Designing a minibinder against a bacterial DUF551 protein

A tryptophan on a strand marks one end of this site on a bacterial DUF551 domain-containing protein. The site continues across largely nonpolar strands to a proline-rich loop. All structures and effects on binding described here are computed, and none has been measured.

Target sequence: MKWIAMEEQKPTPKIQFALFLVATDKGVGVAEYWPMDGFRNLRISGNTQYSSYDVTHWMPLPQPPTE

Starting binder, 81 residues: DNLDMAKVRRVEAAVSAIEAALPTASPSTLLIVAYALLYYLYNFLREVERRAGSRRARRARRALERIIRRLRRIIRRIERR

The predicted pose of the binder on its target:
Amino acid sequence: MKWIAMEEQKPTPKIQFALFLVATDKGVGVAEYWPMDGFRNLRISGNTQYSSYDVTHWMPLPQPPTE
Amino acid sequence: DNLDMAKVRRVEAAVSAIEAALPTASPSTLLIVAYALLYYLYNFLREVERRAGSRRARRARRALERIIRRLRRIIRRIERR
């Protein structure tokens, strides 16, 4: 999978929320995306401050094989 | 609450997907994803521990501890490659 720019497309989870890998000005992390609220619970390892992050790109986490 | 276990199921699926990708994905890509997920899990665990007065919170806490241990083992496997 490749990084998807937020300006090109926002995540569209089929359910209440989903987890995504996100790229930000402070680094890479995992966040919940909630269609009504945007990203939640994003924290970046190595950053000790709680701060706002500019999410620029996202991609789906790897999915388990389906049968 | 029910939301905690919904999040647990999503993170467990993600850990399983990382493990399934071990034979085929780049180790450096997997490490980026795995460490990012591990940090999310530690923060989620801290939040659940703050609420640890209920049976649902204790269930979620135990599940998260298992998932973190599993993910740490997967990270060691990636690093050995």

The binder meets the target with its first two helices. Each round makes substitutions in the current lead, initially the starting design, and is judged against it.

What does L to Y at position 37 do? This second-helix leucine rests on target V30. The variant scores below the current lead and cannot be placed reliably, so its contacts are unknown. Tyrosine may be too bulky or polar here.

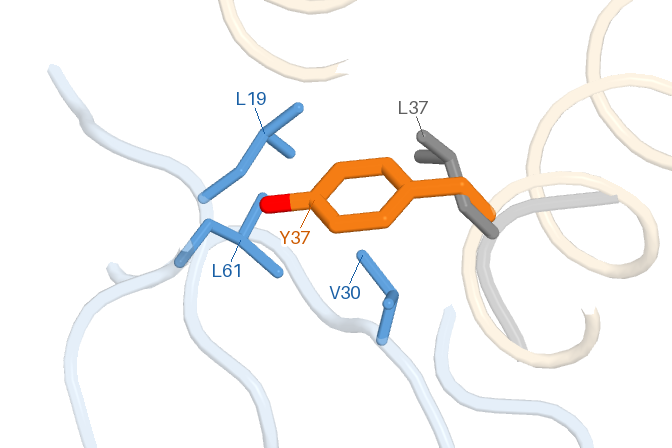
L to Y at position 37, overlaid on the lead's pose near target L19, V30 and L61, with the old side chain gray, the new one orange and the target blue. The close-ups each come from a single predicted structure, whose polar contacts are dashed; the description keeps to bonds found in a majority of the models.

How do A to P at position 17, A to D at 36 and Y to D at 40 fare? Binder A17 lies against target P62, Q63 and P64, and binder A36 against target G29. Binder Y40 covers target L19, V30 and E32, hydrogen-bonding to the last. The result is a predicted loss, with no dependable pose. Proline can disrupt a helix, and aspartates suit neither a nonpolar surface nor a neighboring glutamate.

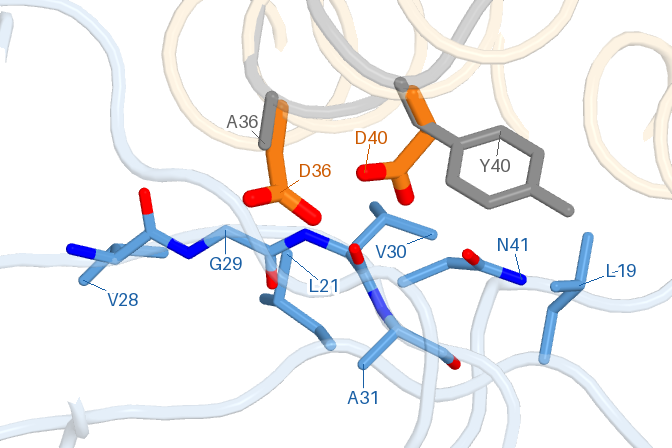
Y to D at 40 and A to D at 36, overlaid near target L19, G29 and V30.

What follows from K to V at position 7, V to R at 11, A to V at 17 and E to A at 47? Binder K7 leans on target F17 and forms a salt bridge with target E32. Binder V11 and E47 graze target L19 and N41 respectively, and A17 meets the proline-rich loop. The set is expected to hurt, and its placement is uncertain. Removing the salt bridge is one possible cause.

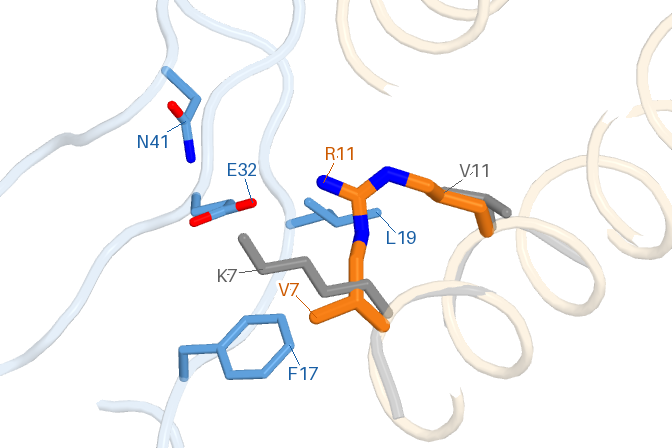
K to V at 7 and V to R at 11, overlaid near target F17, L19 and E32.

And V to I at position 33, A to L at 36 and Y to I at 39? The old residues touch target L21, G29 and the R43 to S45 stretch, respectively. This variant scores below the current lead, without a trustworthy pose. Leucine may crowd the close approach to the target's glycine.

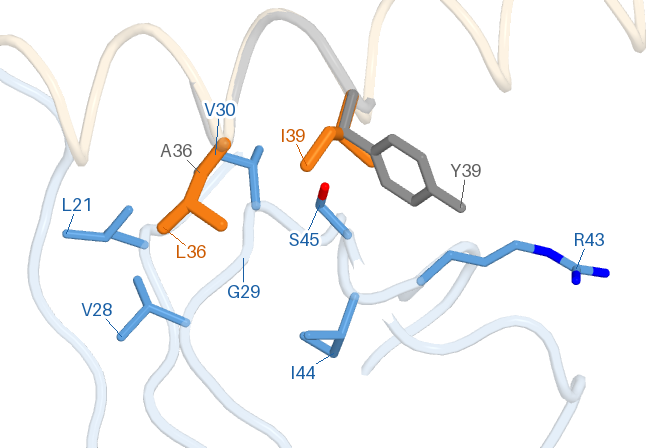
Y to I at 39 and A to L at 36, overlaid near target G29, R43 and S45.

What about A to V at position 13, A to H at 17 and Y to H at 39? Binder A13 brushes target P64, A17 sits on the same loop, and Y39 lies along target R43 to S45. Together they are expected to reduce affinity. No clear binding arrangement emerges to show why.

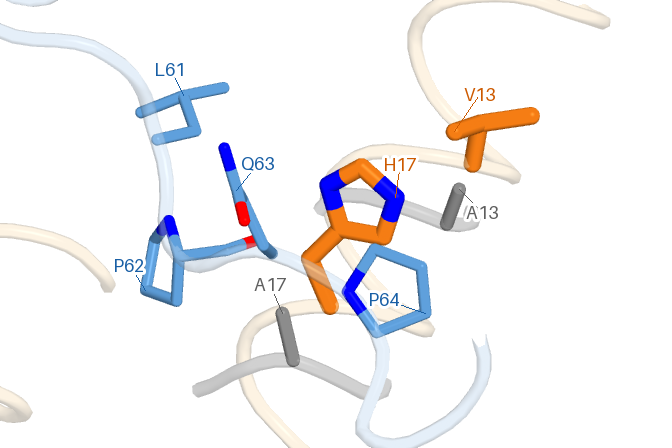
A to H at 17 and A to V at 13, beside target P62, Q63 and P64.

How does V to Y at position 11 fare alone? The valine only skims target L19. The substitution gives a predicted loss and an unresolved pose, suggesting little room for a ring.

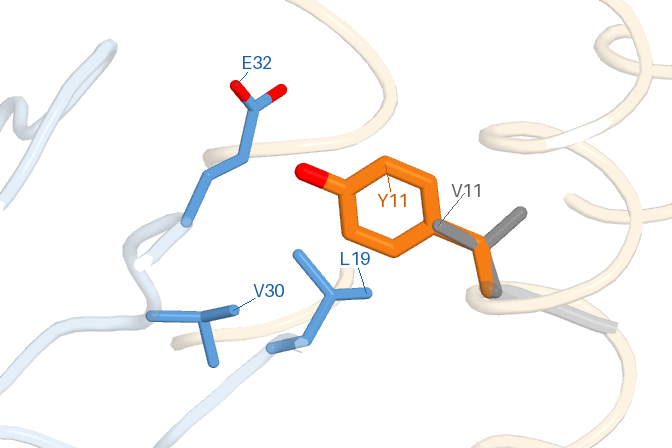
V to Y at 11, overlaid near target L19, V30 and E32.

What comes of L to V at position 3, R to W at 10 and N to A at 43? Binder L3 touches target W34, binder R10 spans target I15, F17 and L19, and binder N43 meets target R43. The trio is expected to hurt. With the pose in doubt, no single cause can be identified.

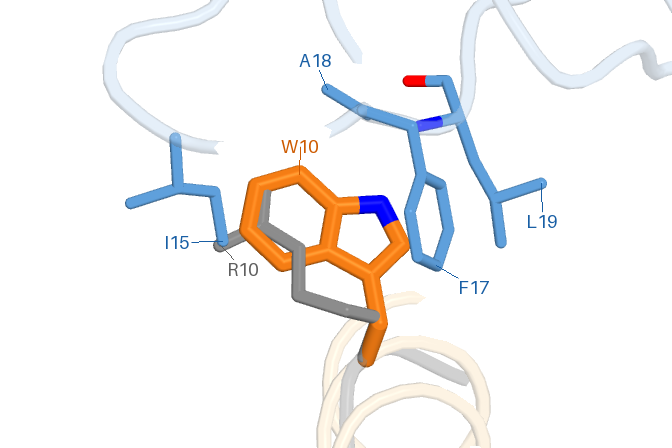
R to W at 10, beside target I15, F17 and L19.

What is the effect of I to L at position 32? The isoleucine rests against target V28. The variant scores above the starting design and becomes the current lead. Leucine touches the same valine, so the contacts do not explain the gain, though leucine generally suits a helix better.

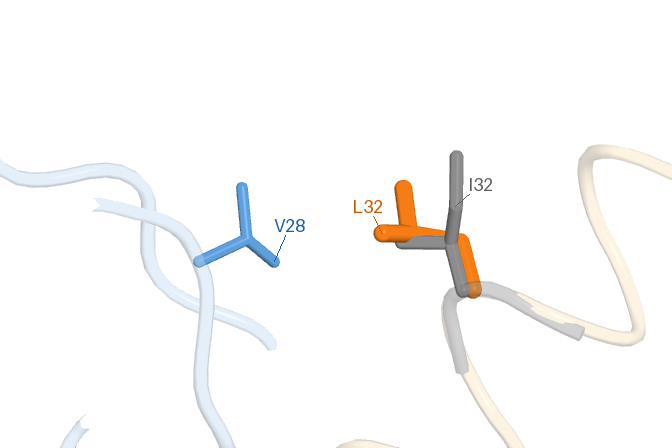
I to L at 32, beside target V28.

Next, what do V to I at position 33, N to G at 43 and E to D at 47 do? In the current lead, binder V33 grazes target L21 and L61, binder N43 lies against target R43, and binder E47 has no lasting partner. The result is a predicted gain, and all three are kept. Binder I33 reaches target P62, and D47 forms a salt bridge with target R43, which the glycine only brushes. Binder A13 and A14 settle on target P64 and L61, while Y39 leaves target R43 and I44. The new charge pair may contribute. Isoleucine at 33 also appeared in a losing set, so its own effect is unclear.

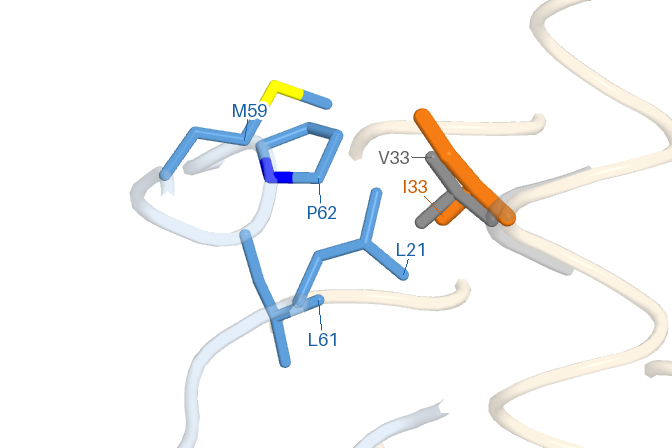
V to I at 33, among target L21, M59, L61 and P62.

How does the design respond to A to W at position 6, S to R at 16, A to I at 36 and L to W at 37? The first two have no regular target contact, while the others meet target G29 and V30. The variant scores far below the current lead and has no reliable placement. Extra bulk at 36 and 37 could hold the helix off the strand.

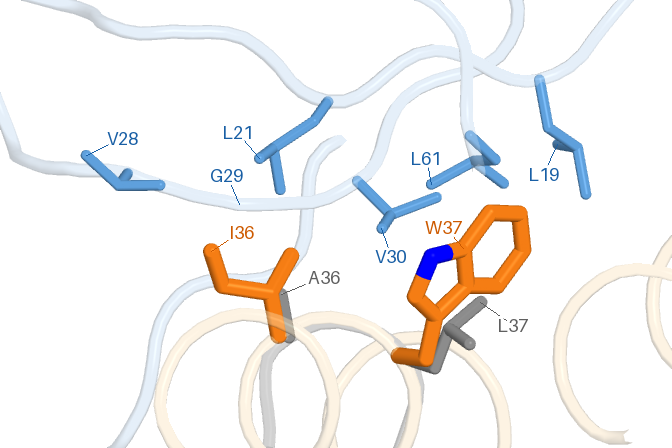
A to I at 36 and L to W at 37, overlaid near target L21, G29 and V30.

What of A to R at position 14, A to G at 36, L to M at 37 and Y to W at 40? The old residues contact target L61, G29, V30 and the L19, V30 and E32 patch, respectively. A large predicted loss follows, with the pose undetermined. Since 36 shrinks here, this region may need a matched shape as well as enough room.

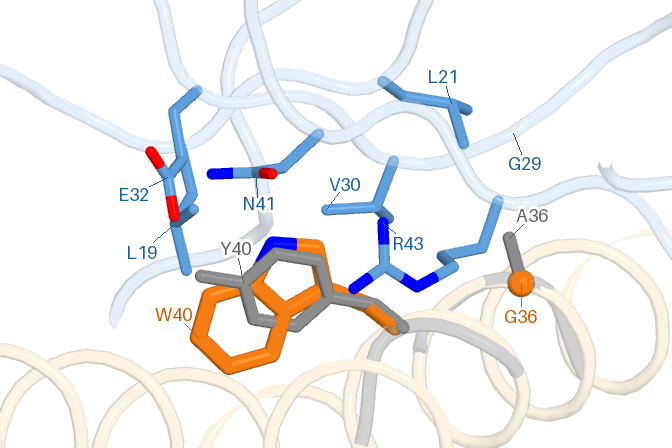
Y to W at 40 and A to G at 36, overlaid near target G29, V30 and E32.

How do A to M at position 6, V to A at 11 and A to N at 21 perform? Neither alanine holds a target contact, and the valine skims target L19. The set is expected to enhance affinity and is carried forward. Binder M6 lies on target Q16 and F17, N21 hydrogen-bonds to the backbone of target Q63, and A11 still grazes target L19. These additions may outweigh the contacts that binder A13, A14 and L32 lose.

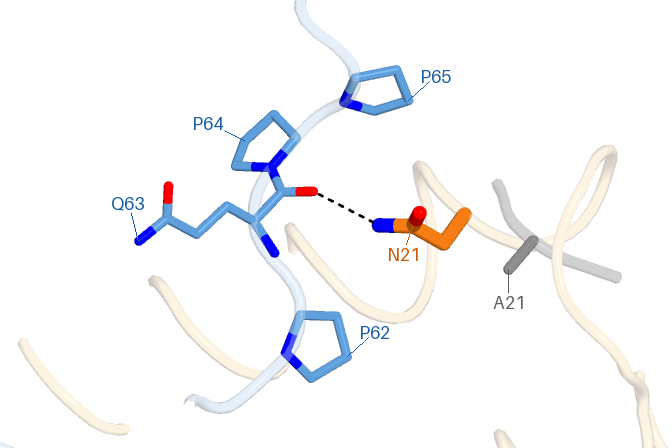
A to N at 21, beside target P62 to P65.

What happens with K to Y at position 7, Y to S at 39 and R to V at 46? The lysine touches target F17 and pairs with E32, the tyrosine meets target S45, and the arginine brushes target N47. The combination is expected to hurt greatly. Binder Y7 keeps both neighbors but trades the salt bridge for a hydrogen bond. Binder S39 still meets target S45, and V46 has no steady partner. Binder Y40 gains target R43, while L37 loses target V30. The missing charge pair is a plausible contributor.

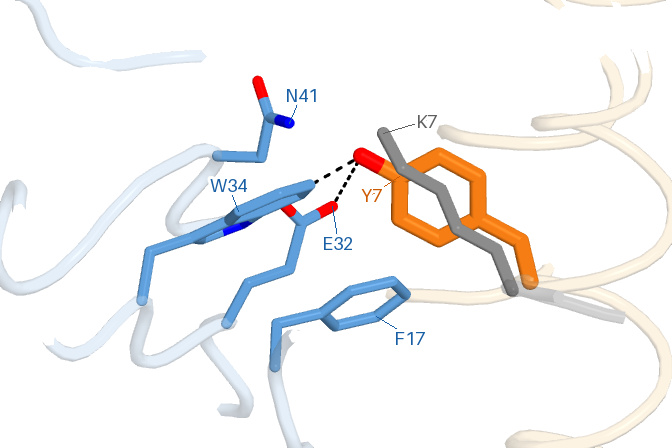
K to Y at 7, beside target F17, E32 and W34.

Where do R to A at position 10, A to N at 17, T to D at 29 and R to Q at 81 take the design? Binder R10 spans target I15, F17 and L19 and hydrogen-bonds to the F17 backbone. Binder A17 lies on target P62 to P64, T29 grazes target M1, and R81 has no partner. The variant scores above the current lead and replaces it. Binder A10 retains only target L19, D29 rests on target M1, and Q81 stays free. Binder N17 keeps the loop contacts and adds a hydrogen bond to the backbone of target P62. An amide may suit this loop, whose prolines cannot donate backbone hydrogen bonds, but no variant isolates it.

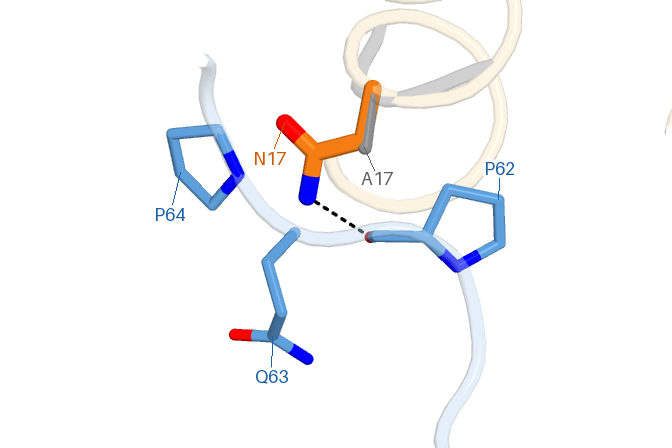
A to N at 17, beside target P62, Q63 and P64.

What does D to N at position 1 do? This terminal aspartate has no lasting target contact. The variant scores about level with the current lead, which stays. Asparagine finds no partner either, so this charge seems unimportant.

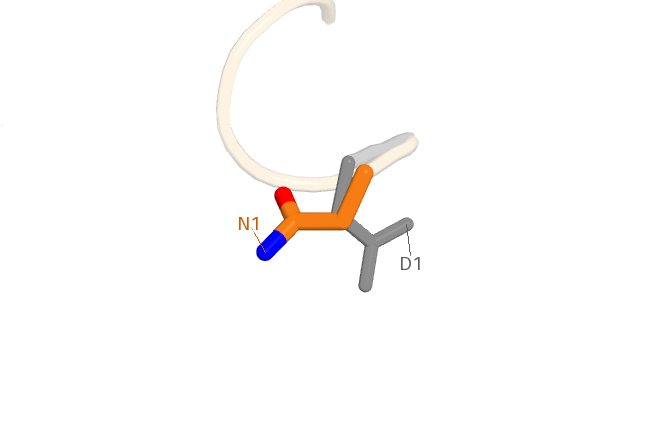
D to N at 1, with no target residue close enough to draw.

How does K to L at position 7 fare? The lysine lies against target F17 and makes its salt bridge with target E32. The outcome is a large predicted loss. Leucine touches both residues, and binder Y40 gains target R43, but the charge pair is gone. This single substitution points to the salt bridge, consistent with the losing sets that put valine or tyrosine here.

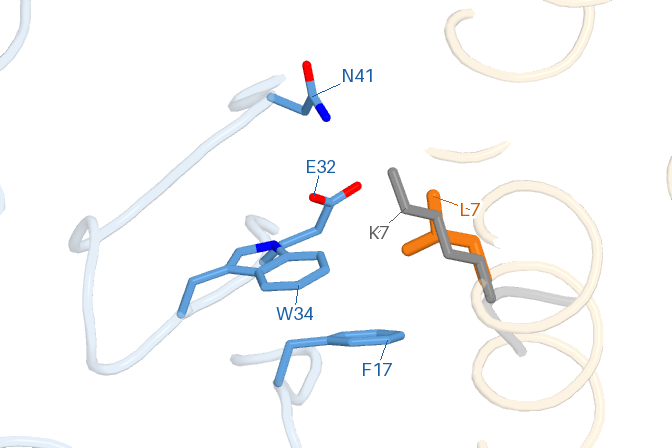
K to L at 7, beside target F17, E32 and W34.

The best design is the lead from round 14, which also carries the substitutions of rounds 8, 9 and 12. It scores far above the start, and its interface is predicted with confidence.

Final binder: DNLDMMKVRAAEAAVSNIEANLPTASPSDLLLIAYALLYYLYGFLRDVERRAGSRRARRARRALERIIRRLRRIIRRIERQ

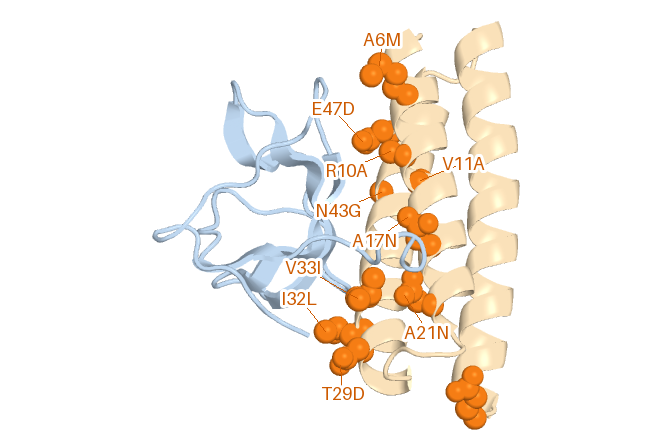
The final complex, with the target pale blue, the binder pale orange and side chains that differ from the start as orange spheres.

The predictions most clearly favor lysine at binder position 7, opposite target E32, with nonpolar L3 and M6 nearby around target F17 and W34. Over the strands, they favor keeping binder A36 against target G29, L37 against V30, and Y40 hydrogen-bonded to E32. Leucine is preferred to isoleucine at binder position 32, which ends up beside target M1 along with binder D29 and I33.

With support only from combined substitutions, they also favor asparagines at binder positions 17 and 21 for the backbone of the proline-rich loop. The same holds for binder D47 and G43, which finally engage target R43 through a salt bridge and a backbone hydrogen bond. The choices to avoid are an uncharged residue at binder position 7, bulky rings at 11 or 37, and, more tentatively, any reshaping at 36 or 40.